A glycine at the end of a helix is the most distinctive residue of this site: with no side chain, it leaves its backbone open to a partner. It belongs to the target, a DNA-binding transcriptional regulator of the ArsR family from Pseudomonadota.

Target sequence: MSFDAQRSLTGRQVDEAAGMFSALADPQRLRLLILLAGREASVTELAEAQGEKLSTVSVRLKVLHAARLVGRRREGKSILYHLADDHVLALVASAVEHACENH

The binder is a 75-residue minibinder that meets the target with its first two helices.

Starting binder sequence: STIEFLLQVVRNFGEQVDELIRKGERSRYDSVKENLRRIKRLLERHAERSRSPEAIRLAKRAIRRVEELIEMLEQ

The predicted pose of the binder on its target:
């Protein structure tokens, strides 16, 4: 009937990994991750860099944050986004490399 | 390649370091230094695992640049 807790946690880990890949499947969100690989930035700075509305960029960042691809910290009146950790940086680097091998 | 992407990442952070220093935004220095240390660790792993002499050379040069950027934020 039931599986042990170890199998249940493993299933959750697969679901979380799938969520991360789903969040990366959007080119605009991936572009945000690539920007954040090379800087930390506020929503205002990111919206300016992308030439887009604050609300649009905020929604994208919310998806990335929920997928644990980005972190954020308060700096005075601003919230600054950054890549979650060096594992995310490595993931982005690998994805970009794989995509670029065809040119 | 992975190394070419990481070189671009280092260049972009270099621009942010220059901007932070110019604007005197010292409260952001520690966070940016931590991000630079993450990039350095990844570059070190690539240099250790690569079979390409050119990739190793580029990674080592990028590591030196990252160390310079960190030092700039400690002054």

Every verdict on binding, like every structure, comes from computation rather than measurement. Each design edits the parent, the best binder so far.

## Design 1

Problem: What do F13->Q in helix 1 and S31->P in helix 2 do?

Solution: They are predicted to boost binding greatly. Q13 keeps the backbone hydrogen bond and packing with target G38 but gives up target R39. P31 still touches target R73, without serine's hydrogen bonds to it and target E40. Elsewhere, binder N35 gains a hydrogen bond to the backbone of target A37, and binder R38 replaces R45 in a salt bridge to target D86. These trades do not clearly explain so large a gain. Both edits carry forward.

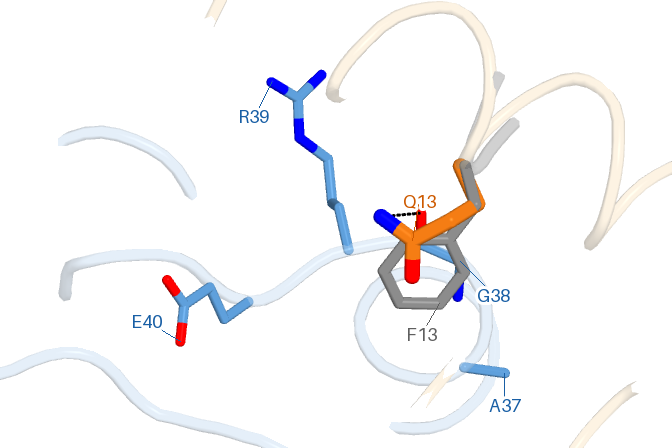
F13->Q near target A37, G38, R39 and E40, with the old side chain gray, the new one orange and target residues blue. These views use one predicted model apiece and draw its polar contacts as dashes; the text counts only contacts that most of the models share.

## Design 2

Problem: How does T2->R, at the start of helix 1, fare with P31->Q?

Solution: This design is expected to be a much weaker binder. Where threonine hydrogen-bonds to target E97, R2 forms a salt bridge and also bonds to target S94. Q31 moves from target R73 to E40 and H82, while binder N35 loses its bond to the target backbone. The new contacts look reasonable, so the cause is unclear. The parent stays.

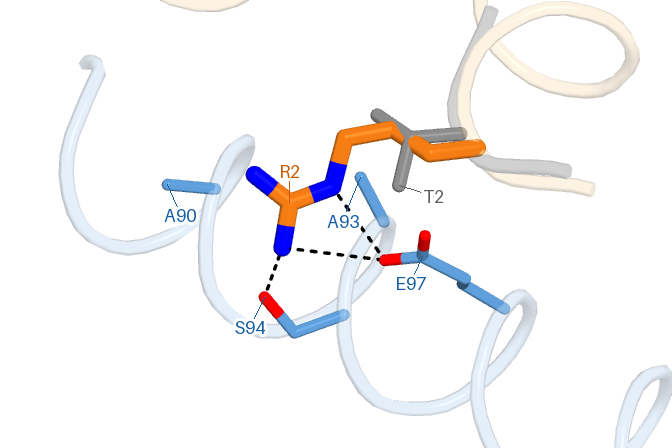
T2->R beside target A93, S94 and E97.

## Design 3

Problem: What if P31->Q comes with L42->V, also in helix 2?

Solution: The pair is predicted to be strongly deleterious and is dropped. Q31 keeps target R73 and adds E40 and H82. The shorter V42 touches target D86 and L89 instead of L89 and A90, and the salt bridge to target D86 passes from binder R38 back to R45. Neither edit can be blamed alone.

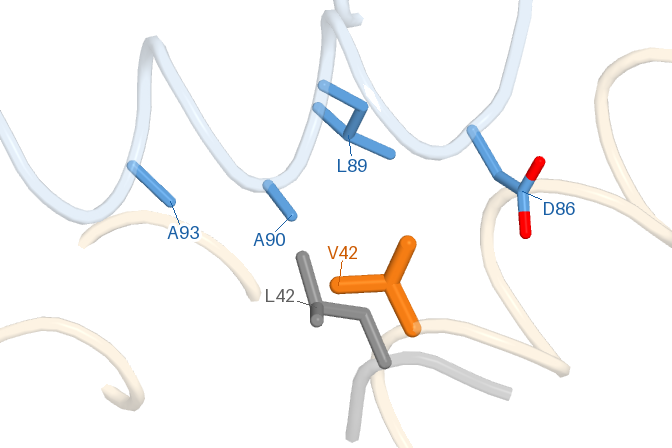
L42->V beside target D86, L89 and A90.

## Design 4

Problem: What follows from T2->R and N12->D, both in helix 1?

Solution: Together they are predicted to be neutral. R2 again pairs with target E97 and bonds to target S94, while D12 rests against target G38 as asparagine does. An added salt bridge need not improve a design, perhaps because charged groups shed water to form it. The parent is unchanged.

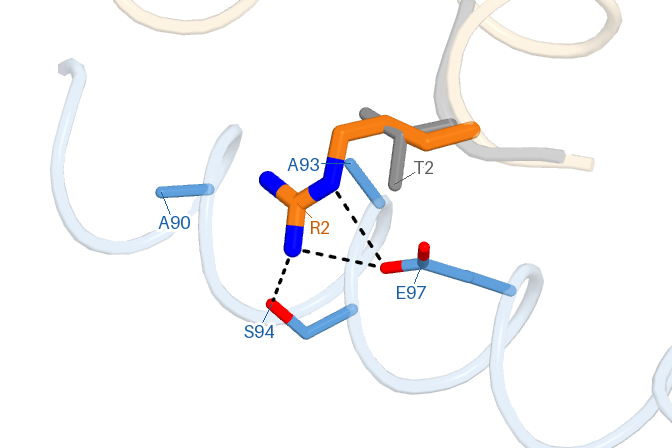
T2->R with target A90, A93, S94 and E97.

## Design 5

Problem: How do T2->R and P31->Q fare alongside R38->N in helix 2?

Solution: They are predicted to diminish binding sharply. Asparagine cannot reproduce the parent's salt bridge from R38 to target D86, which may contribute. However, the binder cannot be placed reliably, so its new contacts are unknown. No edit is kept.

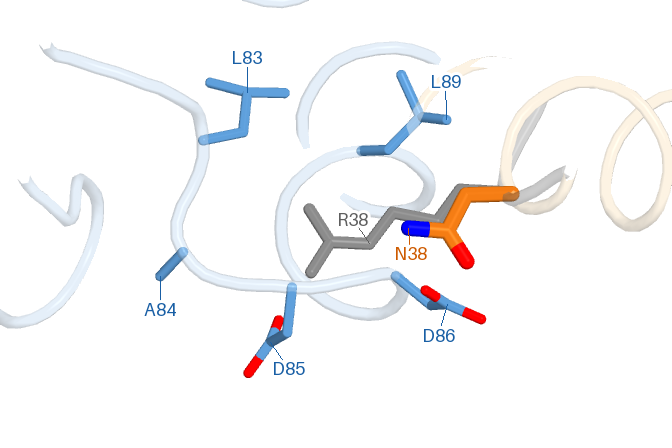
R38->N laid onto the parent's pose, near target L83, D85 and D86.

## Design 6

Problem: What about S1->Y at the binder's tip, with R28->H and R41->K in helix 2?

Solution: A much weaker binder is expected, and the parent stands. In the parent, S1 only grazes target E97, R41 pairs with target D86, and R28 pairs with target E40 while lying against E75 and L80. Lysine preserves charge, whereas histidine is shorter and mostly uncharged. That makes position 28 a suspect, but there is no dependable model of the complex to check.

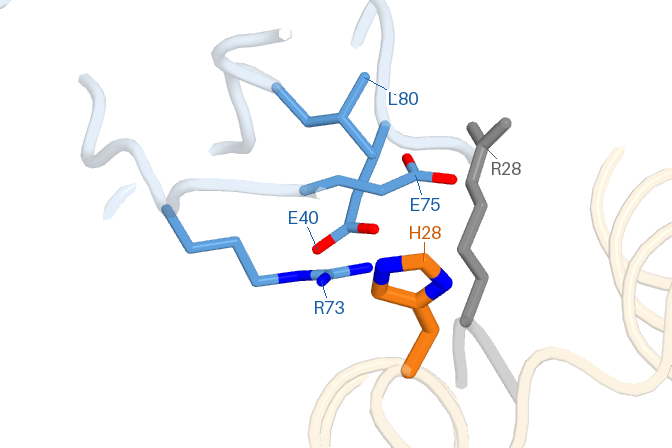
R28->H among target E40, R73, E75 and L80.

## Design 7

Problem: What comes of Q13->H in helix 1 and N35->V in helix 2?

Solution: These edits are predicted to be highly deleterious and are discarded. The parent's Q13 and N35 hydrogen-bond to the backbone of target G38 and A37, respectively. Valine has no polar side chain to offer, and histidine's ring may fit poorly, though the bound arrangement is too uncertain to tell.

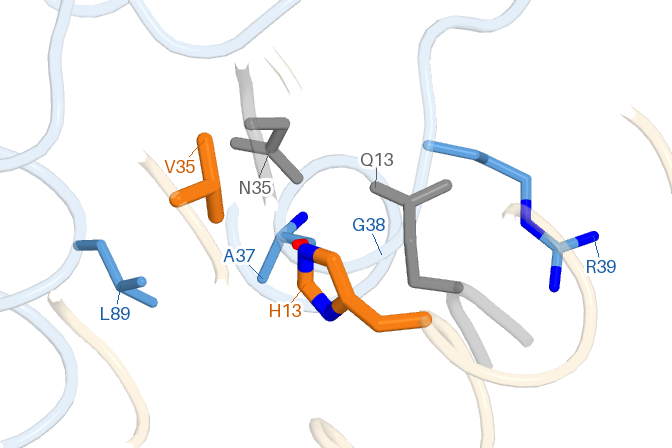
Q13->H and N35->V near target A37, G38, R39 and L89.

## Design 8

Problem: What do T2->R and R38->N do with binder P31 left in place?

Solution: They are predicted to diminish binding greatly, with no trustworthy placement on the target. Design 5's setback therefore does not require the edit at position 31. Losing the charge that faces target D86 may be costly in this parent, which is retained.

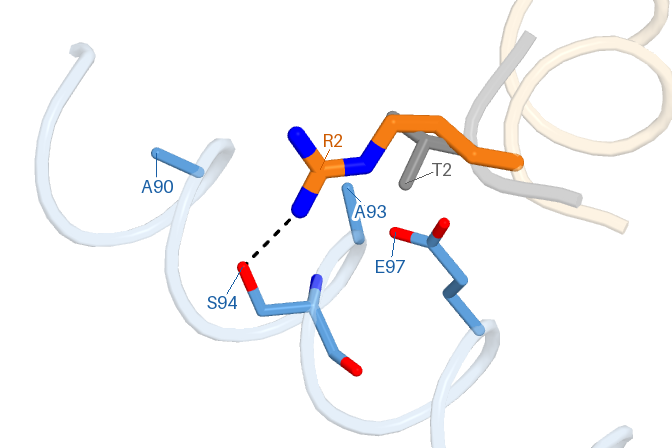
T2->R near target A93, S94 and E97.

## Design 9

Problem: How does the binder respond to R28->P and N35->M in helix 2?

Solution: It is expected to be a far weaker binder. P28 makes no lasting target contact, giving up arginine's hold on target E40, E75 and L80. M35 leaves target A37 for D86 and L89. The binder shifts, separating its F5 from target V92 and its Q16 from target R39 and E40. This suggests a lost anchor, although proline may also disturb the helix. Both edits are dropped.

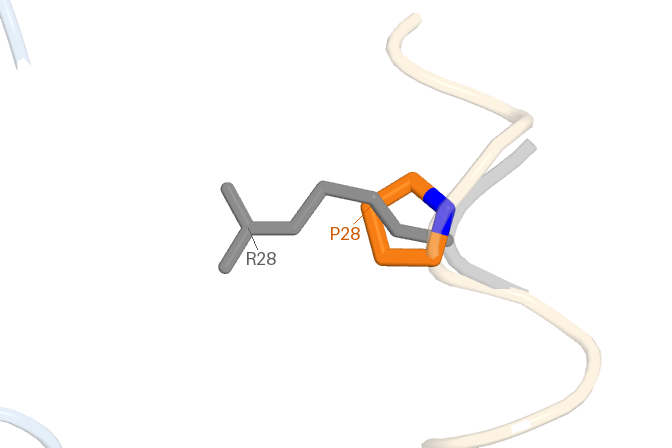
R28->P, with the parent laid onto the new pose.

## Design 10

Problem: What is the effect of three aromatic edits, V9->W and Q13->F in helix 1 and R28->Y in helix 2?

Solution: The set is predicted to be severely deleterious, so the parent remains. Tryptophan may be too bulky where V9 meets target A37, and tyrosine cannot form R28's salt bridge with target E40. F13 restores the starting residue beside target G38. Without a credible bound structure, the reasons stay tentative.

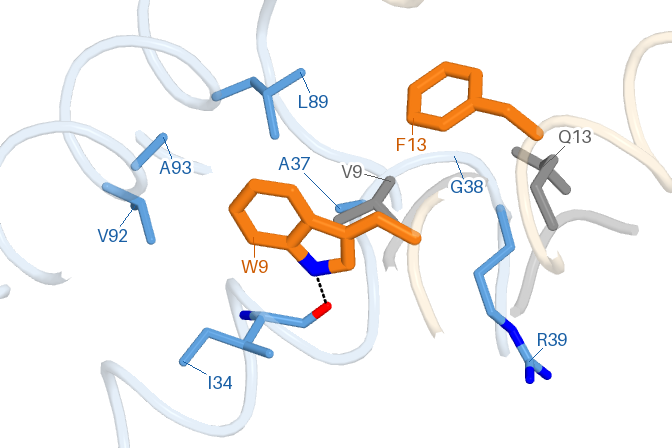
V9->W and Q13->F near target I34, A37, G38 and R39.

## Design 11

Problem: What happens when T2->Y and N12->Q accompany R38->N?

Solution: The combination is predicted to diminish binding markedly and is set aside. Y2 lies along target A93, V96, E97 and C100 but lacks threonine's hydrogen bond. Q12 still touches target G38. N38 only rests on target D86, losing the salt bridge and the bond to target L83's backbone. Binder F5, Q13 and Q16 each lose a contact too, suggesting that helix 1 sits less well.

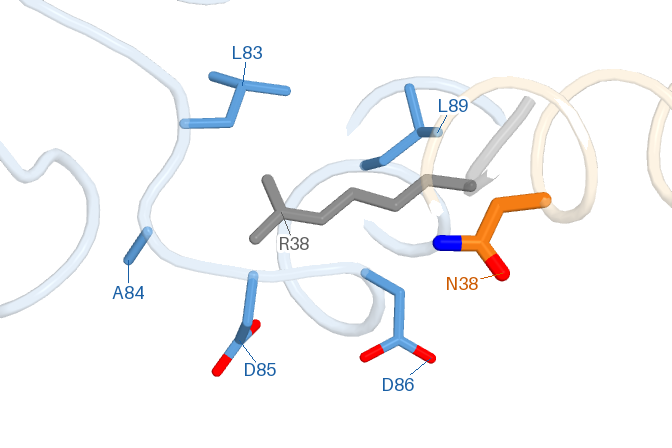
R38->N beside target L83, D85 and D86.

## Design 12

Problem: And if N12->D and P31->Q accompany R38->N?

Solution: This combination is predicted to be beneficial. D12 stays on target G38, Q31 extends from target R73 to E40 and H82, and N38 touches target D85 and D86 without arginine's polar bonds. Binder Q13 and R28 gain hydrogen bonds to the backbone of target A37 and E40, and binder L6 reaches target L89. These gains may outweigh the losses, which include binder F5's contact with target I34 and binder N35's bond to target A37. All three edits carry forward, although each appears earlier without benefit, so their value seems to depend on context.

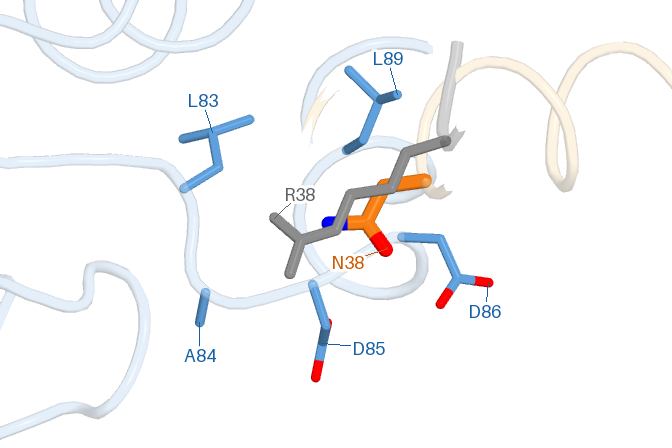
R38->N with target L83, D85, D86 and L89.

## Design 13

Problem: What do F5->L in helix 1 and R41->Q in helix 2 do to the new parent?

Solution: The result is expected to be a much weaker binder, and its position on the target is unresolved. Leucine may cover target V92, A93 and V96 less fully than the phenyl ring, and glutamine removes the charge paired with target D86. Either could matter, and neither edit is kept.

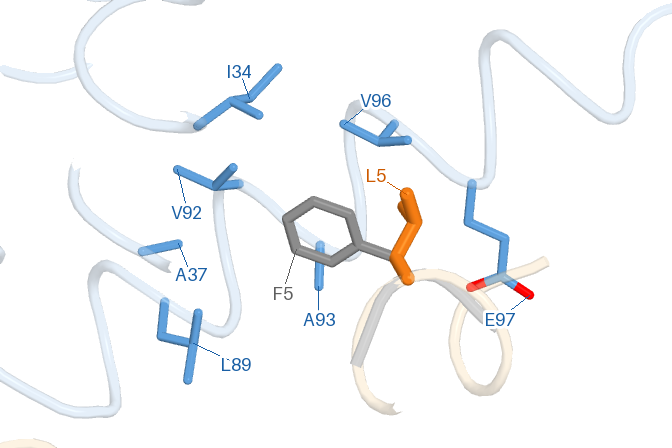
F5->L laid onto the parent's pose, near target I34, V92, A93 and V96.

## Design 14

Problem: How do T2->R and L42->V fare together on this parent?

Solution: They are predicted to boost binding. R2 replaces a hydrogen bond to target E97 with a salt bridge, bonds to target S94 and touches target A93. V42 keeps target L89 and A90 while adding D86, and binder F5 regains target I34. A closer fit along this target helix may explain the gain, which neither edit brings in its earlier combinations. Both join the parent.

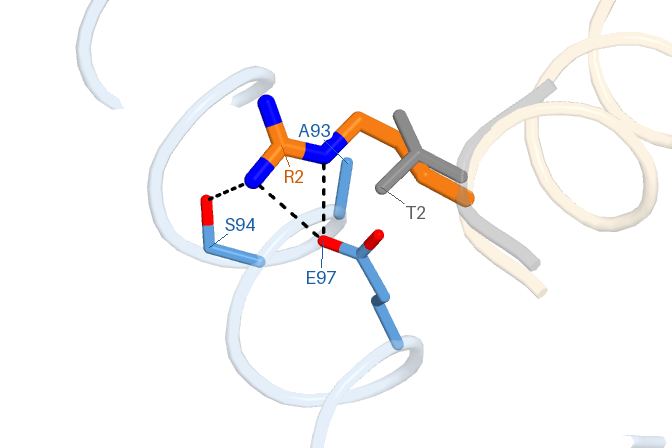
T2->R alongside target A93, S94 and E97.

## Design 15

Problem: What results from F5->Y and R28->L?

Solution: The edits are predicted to be strongly deleterious and are rejected. Tyrosine brings a hydroxyl to the ring that meets nonpolar target I34, V92, A93 and V96. Leucine cannot make arginine's salt bridge to target E40. Both are plausible costs, but no reliable complex emerges to separate them.

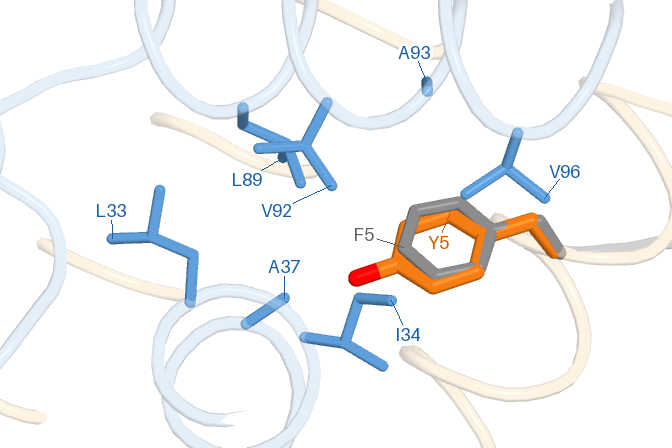
F5->Y laid onto the parent's pose, near target I34, V92, A93 and V96.

## Design 16

Problem: What do S27->R, R28->L and N38->L do in helix 2?

Solution: They are predicted to diminish binding steeply, leaving the parent in place and the new contacts undetermined. The edits remove the serine bonded to target E75 and put leucines where the parent meets target E40, D85 and D86. Those acidic surroundings probably suit polar side chains better.

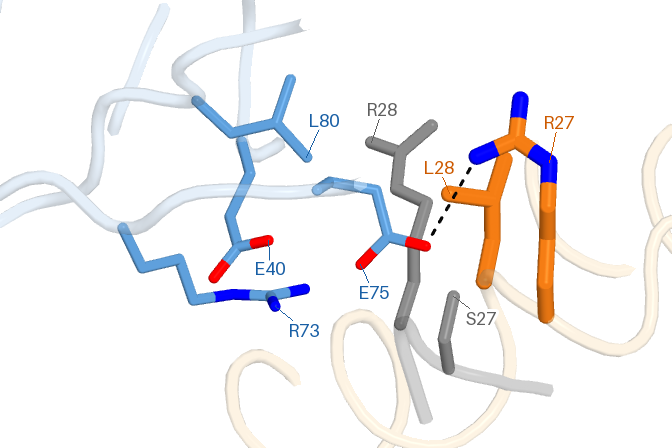
R28->L and S27->R near target E40, R73, E75 and L80.

## What the target wants

Design 14 is the best overall and is expected to be a much stronger binder than the start. It carries T2->R, N12->D, F13->Q, S31->Q, R38->N and L42->V.

Final binder sequence: SRIEFLLQVVRDQGEQVDELIRKGERSRYDQVKENLRNIKRVLERHAERSRSPEAIRLAKRAIRRVEELIEMLEQ

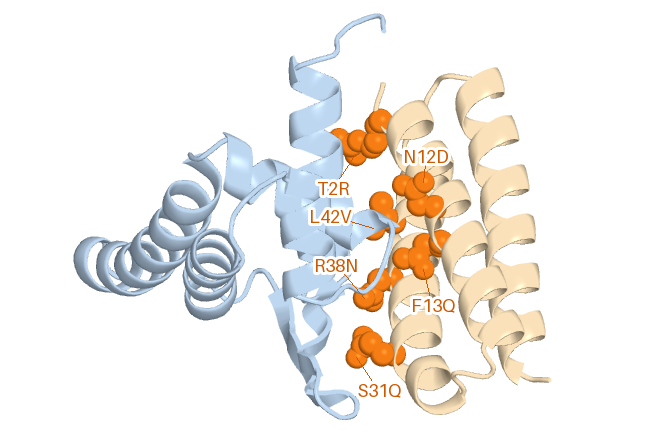
The final complex, with the target pale blue, the binder pale orange and side chains that differ from the start as orange spheres.

On binder helix 1, the predictions favor phenylalanine at position 5 against target I34, V92, A93 and V96, with compact V9 on target A37. Polar Q13 and Q16 bond to the target backbone between A37 and E40. Charge pairs flank them: binder R2 with target E97, and binder E19 with target R39.

On helix 2, they favor long, positive R28 beside target E40, a hydrogen-bonding S27 at target E75, and positive R41 and R45 facing target D86. Nonpolar binder I39 and V42 cover target L89. Binder R2, Q31, N38 and V42 are favored only in combinations that also contain D12, though no design isolates any one edit.

The predictions argue against replacing binder F5 or R28, putting a bulky ring at position 9, or making position 35 nonpolar. Every design that does so fares much worse, always with other edits present. They also favor judging edits together, since a side chain found in a poor combination can belong to the best one.